# Reading an antibody interface with a HicB-like antitoxin

The target, a HicB-like antitoxin domain-containing protein: MMYRFLVIVEQTDGNYSAYSPDLPGCVATGATREEAEERMHEAIELHIEGLREDGLPIPPSRSSVGVTQIARKKN

The starting antibody Fv: VH: EVQLVESGAEVKKPGSSVKVSCKASGYTFRFDFIHWVRQAPGQGLEWMGGIATYNGYAYYAQKFQGRVTITADESTSTAYMELSSLRSEDTAVYYCARSLGGNLYTIAVWGQGTTVTVSS VL: QSALTQPASVSGSLGQSVTISCTGTSSDVGNLKYVSWYQQHPGKAPNLMIYEDNRASGVSNRFSGSKSGNTASLTISGLQAEDEADYYCSSEAGIPVLVFGGGTKLTVL

In silico complex, binder last:
Amino acid sequence: MMYRFLVIVEQTDGNYSAYSPDLPGCVATGATREEAEERMHEAIELHIEGLREDGLPIPPSRSSVGVTQIARKKN
Amino acid sequence: EVQLVESGAEVKKPGSSVKVSCKASGYTFRFDFIHWVRQAPGQGLEWMGGIATYNGYAYYAQKFQGRVTITADESTSTAYMELSSLRSEDTAVYYCARSLGGNLYTIAVWGQGTTVTVSS
Amino acid sequence: QSALTQPASVSGSLGQSVTISCTGTSSDVGNLKYVSWYQQHPGKAPNLMIYEDNRASGVSNRFSGSKSGNTASLTISGLQAEDEADYYCSSEAGIPVLVFGGGTKLTVL
Repeated sequence: MMYRFLVIVEQTDGNYSAYSPDLPGCVATGATREEAEERMHEAIELHIEGLREDGLPIPPSRSSVGVTQIARKKN
Repeated sequence: EVQLVESGAEVKKPGSSVKVSCKASGYTFRFDFIHWVRQAPGQGLEWMGGIATYNGYAYYAQKFQGRVTITADESTSTAYMELSSLRSEDTAVYYCARSLGGNLYTIAVWGQGTTVTVSS
Repeated sequence: QSALTQPASVSGSLGQSVTISCTGTSSDVGNLKYVSWYQQHPGKAPNLMIYEDNRASGVSNRFSGSKSGNTASLTISGLQAEDEADYYCSSEAGIPVLVFGGGTKLTVL
């Protein structure tokens, strides 16, 4: 059985930050998008173990990605 | 029992550095985020930064960037905070603290605090 | 100073209720994400009371937290003498930046 959580990666000045809407306070950063994603994977694994150790429930995954396209106006 | 025990009080001269230790016990240190928070006499709490213990990446409040160094030693379950170029306004109690269930933004357990006095 | 504004002091009588506010004052604290509340008695380390709308383990149900827009609130009902303390809110202010409010001294009359 696998956990599935949405990971959002945002670009900041010279860096990338990652988080999950369903895992409050579980974050990572990286110099590249890929590094931030890799570190976020590790952070989530350890976050789940931390919740278990502290006797806290593991939140359900309730977020998913949606993508939509809106036509641009001509300049 | 989850505990954070900090090193003893320090008296320092202006311009010097101080390094405070924070020994954790009663939980798996690797699963944690350790914060450093200070409180000047009669003043409020001020977040200085913290460290993700599993990978050693430290984060700093902008005010302290360049003067503070936060490290962790997983083998001894100990975090460290070193503040350099000390001034009188750095006189404060320095707390280490651990997050709740890995939630960076929620602090669950606090050390007893380390008083650092920078001589006038 | 602080991006989270709290009143410097509040007071209430034994058995009454009080509410302590925590208001985001800059774009950095946005919609007050991951708000927590801490109690601190003189000479002691802070103690976690509320995270979001949850009570920390062992905290009396007299304490509750709420948020509306740009303001979080800590409500203490049935005031007791031991509730006299300083209270701090905290919030996310970036990844992974945390910020505290300036603190509120609660006096029980």

Residues are numbered sequentially along each chain, not by an antibody scheme. Heavy-chain CDR-H1 and CDR-H2 lie along a target helix that includes Arg39, Leu46 and Glu53. CDR-H3 reaches target Asp54, Leu56 and the loop around Gly25, while the light chain meets target Pro24 and nearby strands. All structures and binding outcomes here are computed estimates, and none has been measured.

## 1. What comes of phenylalanine in place of heavy-chain Tyr54, with valine in place of heavy-chain Leu100?

Predicted affinity decreases. Tyr54 originally hydrogen-bonds to the backbone of target Arg39, and Leu100 rests against target Leu56. Losing the hydroxyl or shortening the leucine could be responsible, but the variant has no reliable model.

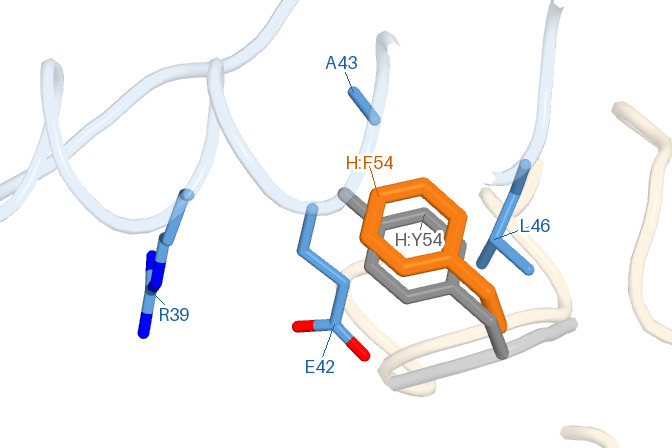
Phenylalanine (orange) in place of heavy-chain Tyr54 (gray), with target Arg39, Glu42 and Leu46 (blue). Throughout, dashed lines are the polar contacts of just the one model drawn; some don't hold up in repeat predictions, and the text doesn't count them.

## 2. Does phenylalanine in place of heavy-chain Tyr57 matter?

Predicted affinity is essentially unchanged, and the start remains the running best. Either ring lies against target Arg39, so the hydroxyl appears dispensable.

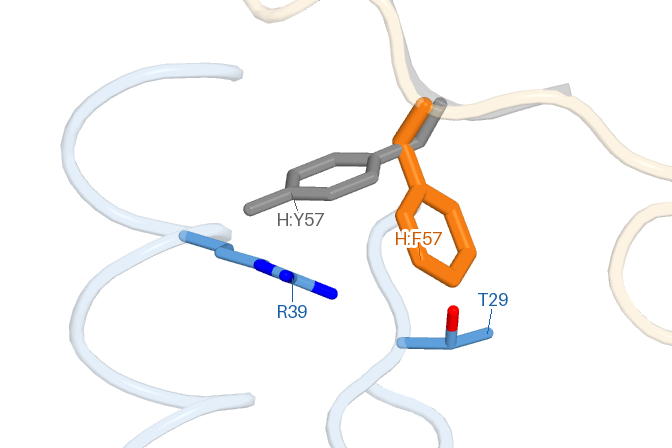
Phenylalanine in place of heavy-chain Tyr57, with target Thr29 and Arg39.

## 3. What about valine in place of heavy-chain Gly101?

This variant underperforms in silico. The glycine backbone hydrogen-bonds to target Asp54. A branched side chain may hinder that close approach, though valine's placement is uncertain.

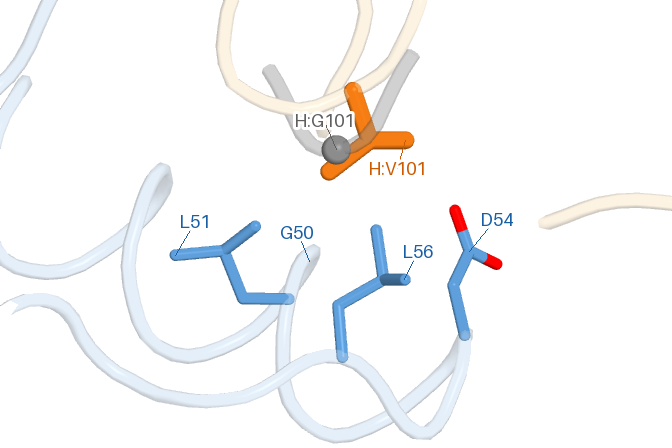
Valine in place of heavy-chain Gly101, with target Leu51 and Asp54.

## 4. How does threonine fare in place of heavy-chain Leu100?

It is expected to reduce affinity. The new contacts are unresolved, but a short, polar side chain probably makes a poorer partner than leucine for hydrophobic target Leu56.

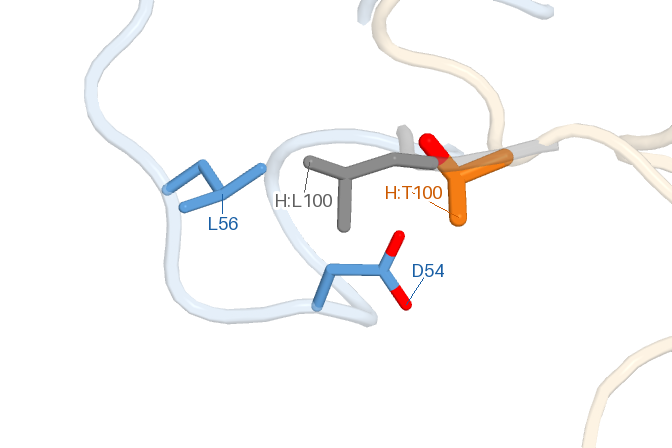
Threonine in place of heavy-chain Leu100, with target Asp54 and Leu56.

## 5. And tryptophan in place of light-chain Pro96?

The edit is predicted to diminish binding. Proline only grazes target Val27, and no dependable arrangement emerges for tryptophan. Its bulk may not fit, or the loop may need proline's rigidity.

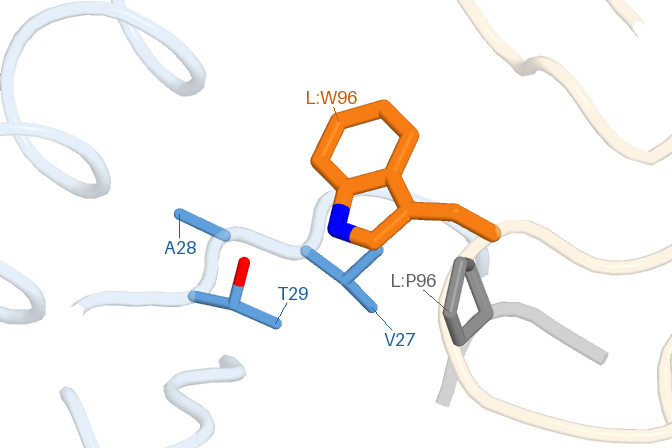
Tryptophan in place of light-chain Pro96, with target Val27, Ala28 and Thr29.

## 6. What happens with valine in place of heavy-chain Leu104?

Predicted affinity increases, making this the running best. Valine keeps leucine's backbone hydrogen bond and packing with target Gly25 and adds contact with target Val27, suggesting that its compact shape suits this nonpolar spot. Elsewhere, heavy-chain Phe31 gains contact with target Glu53.

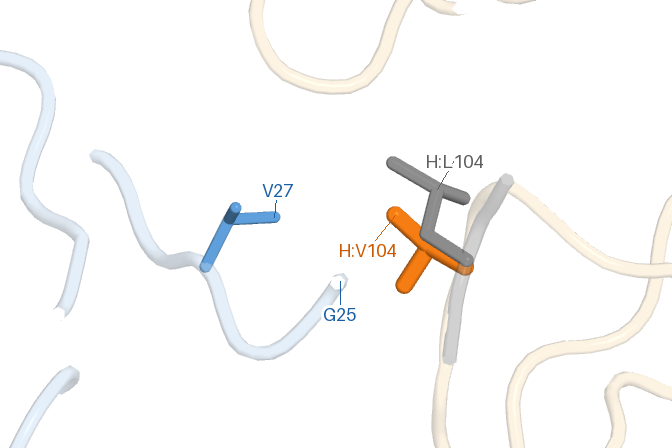
Valine in place of heavy-chain Leu104, with target Gly25 and Val27.

## 7. What of isoleucine in place of heavy-chain Gly101, with glycine in place of light-chain Tyr34?

Predicted affinity decreases sharply. Isoleucine may disturb the backbone bond to target Asp54, while glycine removes the ring that lay against target Pro24. With two edits and no trustworthy structure, the blame cannot be divided.

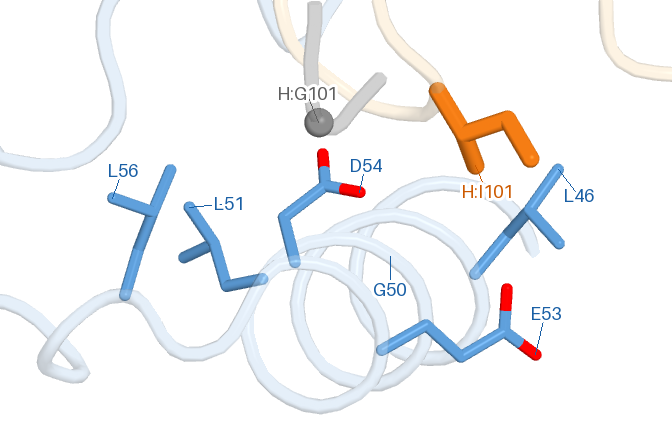
Isoleucine in place of heavy-chain Gly101, with target Gly50, Leu51 and Asp54.

## 8. How does leucine do in place of heavy-chain Gly101?

It underperforms badly in silico, and its binding geometry is unclear. Leucine branches farther from the backbone than valine, so the difficulty near target Asp54 seems to go beyond branching position.

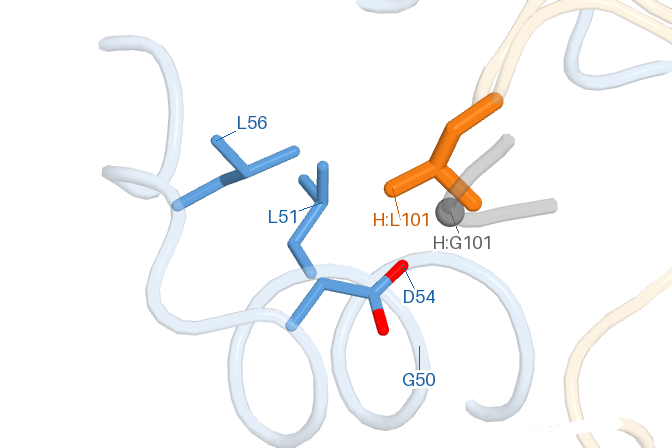
Leucine in place of heavy-chain Gly101, with target Leu51 and Asp54.

## 9. What follows from isoleucine in place of heavy-chain Tyr57?

This edit is expected to enhance affinity, and it joins Val104 in the running best. Both side chains lean on target Arg39, so the contacts alone do not explain the gain. Isoleucine may fit arginine's hydrocarbon stem more snugly.

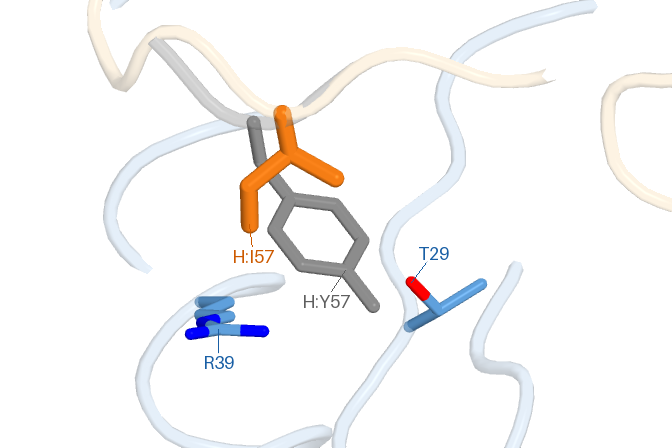
Isoleucine in place of heavy-chain Tyr57, with target Thr29 and Arg39.

## 10. And methionine in place of heavy-chain Gly101?

Predicted affinity decreases steeply. In the running best, the glycine backbone hydrogen-bonds to target His47 and Asp54. Methionine cannot be placed with confidence, and perhaps even a flexible side chain lacks room.

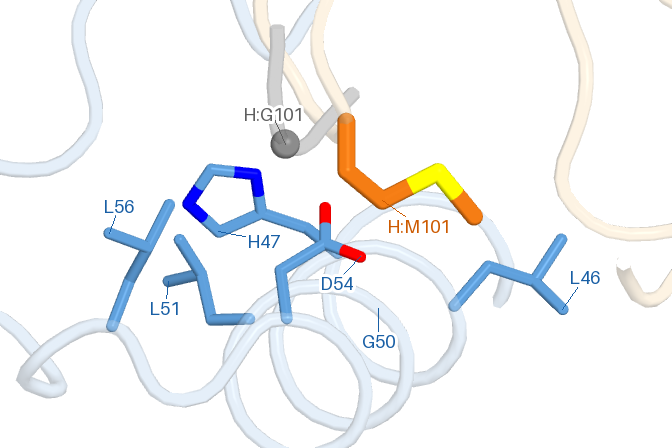
Methionine in place of heavy-chain Gly101, with target His47 and Asp54.

## 11. What does proline do in place of heavy-chain Tyr54?

It is predicted to diminish binding greatly. Tyrosine's ring covers target Glu42 and Leu46. Proline probably gives up that coverage and may distort CDR-H2, although the model is too uncertain to show this.

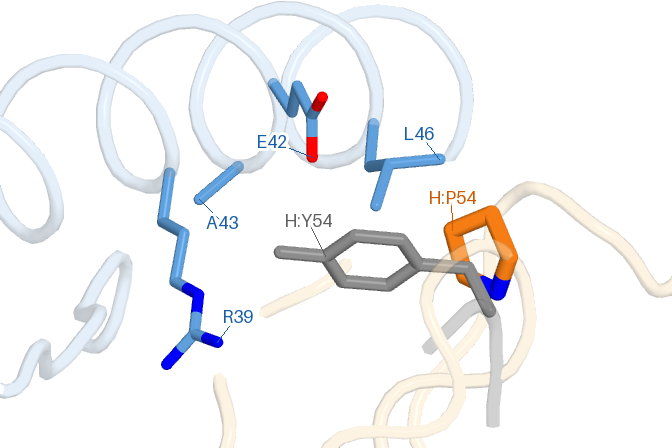
Proline in place of heavy-chain Tyr54, with target Glu42 and Leu46.

## 12. How about alanine in place of heavy-chain Gly102?

The variant underperforms in silico. In the running best, glycine only brushes target Gly25 and His47, whereas alanine packs against His47 and bonds to it through the backbone. However, heavy-chain Phe31 loses contact with target Glu53, so the local gain may carry a cost elsewhere.

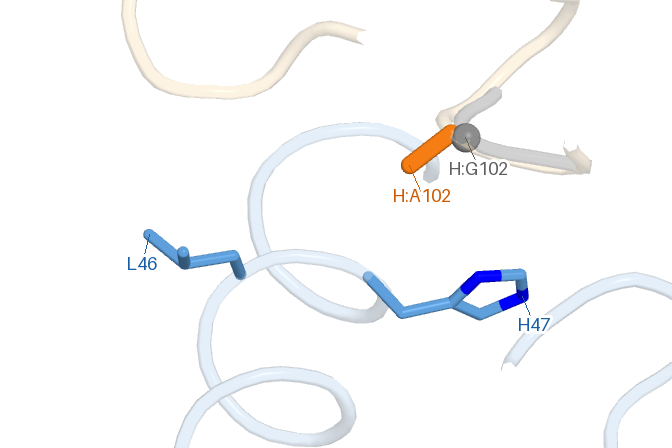
Alanine in place of heavy-chain Gly102, with target Leu46 and His47.

## 13. What comes of tyrosine in place of heavy-chain Asp32, with histidine in place of heavy-chain Tyr54?

Predicted affinity increases greatly, and both edits enter the running best. Asp32 has no stable target contact. Tyrosine lies against target Gly50 and Asp54, hydrogen-bonding to Glu53, Asp54 and the Gly50 backbone. It also removes a negative charge near an acidic patch.

Histidine preserves the packing with target Glu42 and Leu46, while heavy-chain Val104 loses its packing with target Gly25. The contacts suggest a role for Tyr32, but neither edit is tested alone.

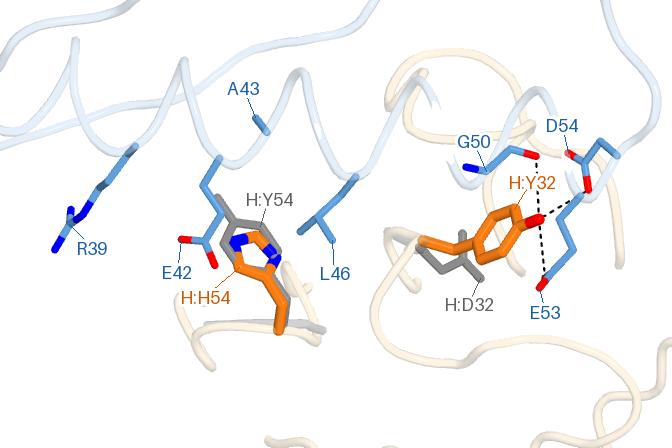
Tyrosine and histidine in place of heavy-chain Asp32 and Tyr54, with target Glu42, Leu46, Gly50, Glu53 and Asp54.

## 14. What about asparagine in place of heavy-chain Val104, with valine in place of light-chain Pro96?

The pair is expected to reduce affinity severely. Asparagine still hydrogen-bonds to the target Gly25 backbone, but the backbone-to-backbone pairing and the contact with target Val27 disappear. The new light-chain valine meets Val27 more fully than proline, yet light-chain Ile95 loses Val27 and heavy-chain Asn103 loses Gly25. Together, the edits seem to unsettle this patch.

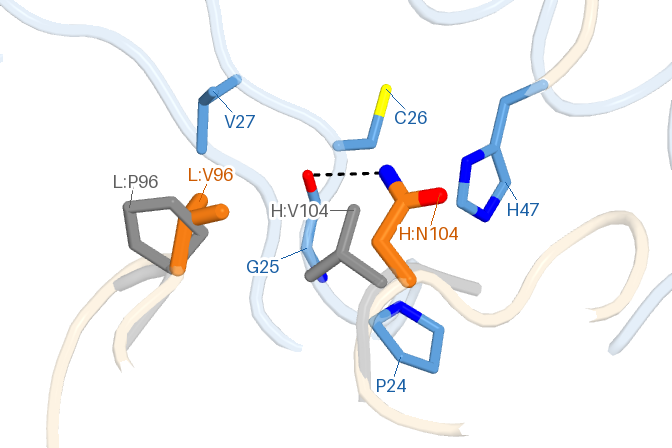
Asparagine and valine in place of heavy-chain Val104 and light-chain Pro96, with the old binder overlaid on the new pose and target Gly25 and Val27.

## 15. And tyrosine in place of heavy-chain His54, with alanine in place of heavy-chain Leu100?

Predicted affinity decreases. Tyrosine keeps histidine's packing and regains the bond to the target Arg39 backbone, while alanine loses target Leu56 and only skims Asp54. A cost from lost hydrophobic contact would agree with variant 4, though these edits are not separated.

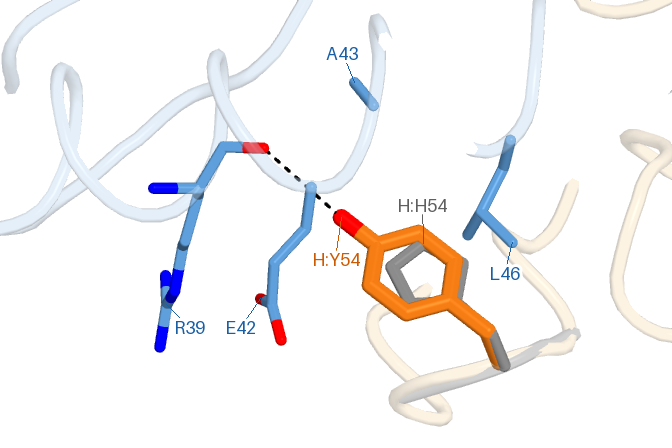
Tyrosine in place of heavy-chain His54, with target Arg39, Glu42 and Leu46.

## 16. What happens with histidine in place of heavy-chain Tyr27 and asparagine in place of heavy-chain Gly101?

This variant underperforms by a wide margin in silico. Either residue at 27 scarcely reaches target Glu53. Asparagine meets target Leu51 but forfeits the backbone bond to Asp54. Heavy-chain Asn103 gains contact with target Pro24, while heavy-chain Tyr32 loses its bond to target Gly50. The lost bonds plausibly outweigh the added packing, though either edit could contribute.

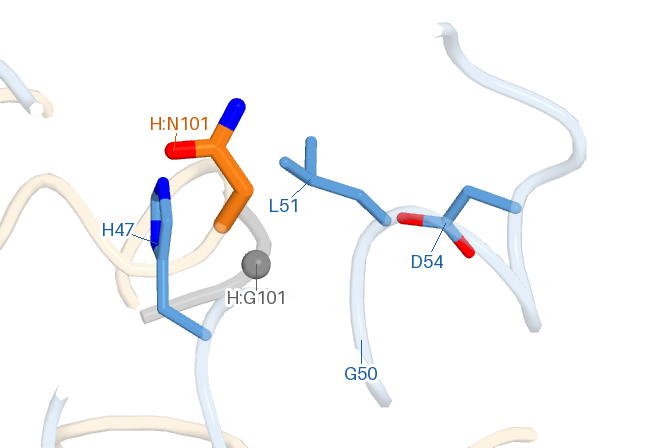
Asparagine in place of heavy-chain Gly101, with target Gly50, Leu51 and Asp54.

## 17. What of glutamate in place of heavy-chain Ile57, with asparagine in place of heavy-chain Ser99?

The combination is predicted to diminish binding. Glutamate trades packing against target Arg39 for a salt bridge to it and a hydrogen bond to target Thr29. Asparagine grazes target Asp54, where serine has no lasting contact. Meanwhile, heavy-chain Phe31 loses target Gly50, and heavy-chain Val104 loses target Val27. The new polar bonds, which must compete with water, may not repay the lost packing.

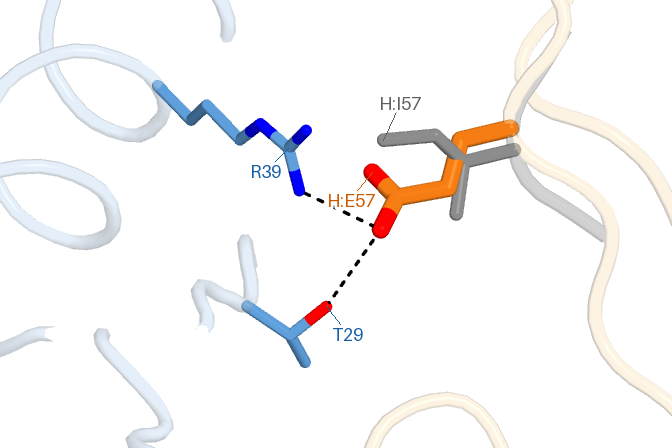
Glutamate in place of heavy-chain Ile57, with target Thr29 and Arg39.

## What does this target want from a binder?

The overall best is variant 13, which far outperforms the start in silico: VH: EVQLVESGAEVKKPGSSVKVSCKASGYTFRFYFIHWVRQAPGQGLEWMGGIATHNGIAYYAQKFQGRVTITADESTSTAYMELSSLRSEDTAVYYCARSLGGNVYTIAVWGQGTTVTVSS VL: QSALTQPASVSGSLGQSVTISCTGTSSDVGNLKYVSWYQQHPGKAPNLMIYEDNRASGVSNRFSGSKSGNTASLTISGLQAEDEADYYCSSEAGIPVLVFGGGTKLTVL

It carries the heavy-chain edits to Tyr32, His54, Ile57 and Val104, and its interface is modelled with confidence.

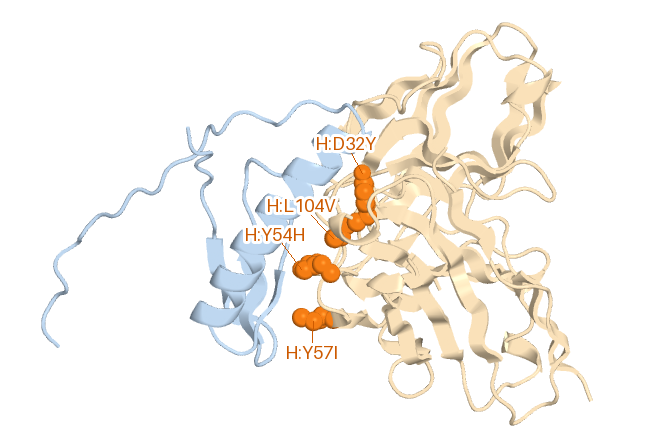
The final complex, with the target pale blue, the binder pale orange and side chains that differ from the start as orange spheres.

At the acidic end of the target helix, the predictions favor hydrogen-bond donors and positive charge: heavy-chain Thr28, Tyr32 and Arg98 engage target Glu53 and Asp54. Along the helix they favor rings at heavy-chain 31 and 54 over target Leu46, and aliphatic isoleucine at 57 against target Arg39. Heavy-chain Arg30 adds a salt bridge to target Glu42.

In CDR-H3, they favor leucine at 100 for target Leu56, glycines at 101 and 102 for backbone bonds to target Asp54 and His47, and compact valine at 104 for target Gly25 and Val27. Heavy-chain Tyr59, Asn103 and Tyr105, with light-chain Tyr34 and Ile95, cover the target's loop and strands, though none is tested alone.

Above all, the predictions argue against adding a side chain at heavy-chain 101 or placing proline at 54. They also disfavor alanine at 102, smaller residues at 100, and tryptophan at light-chain 96. Here, a new contact often fails to raise predicted affinity when existing ones are lost along with it.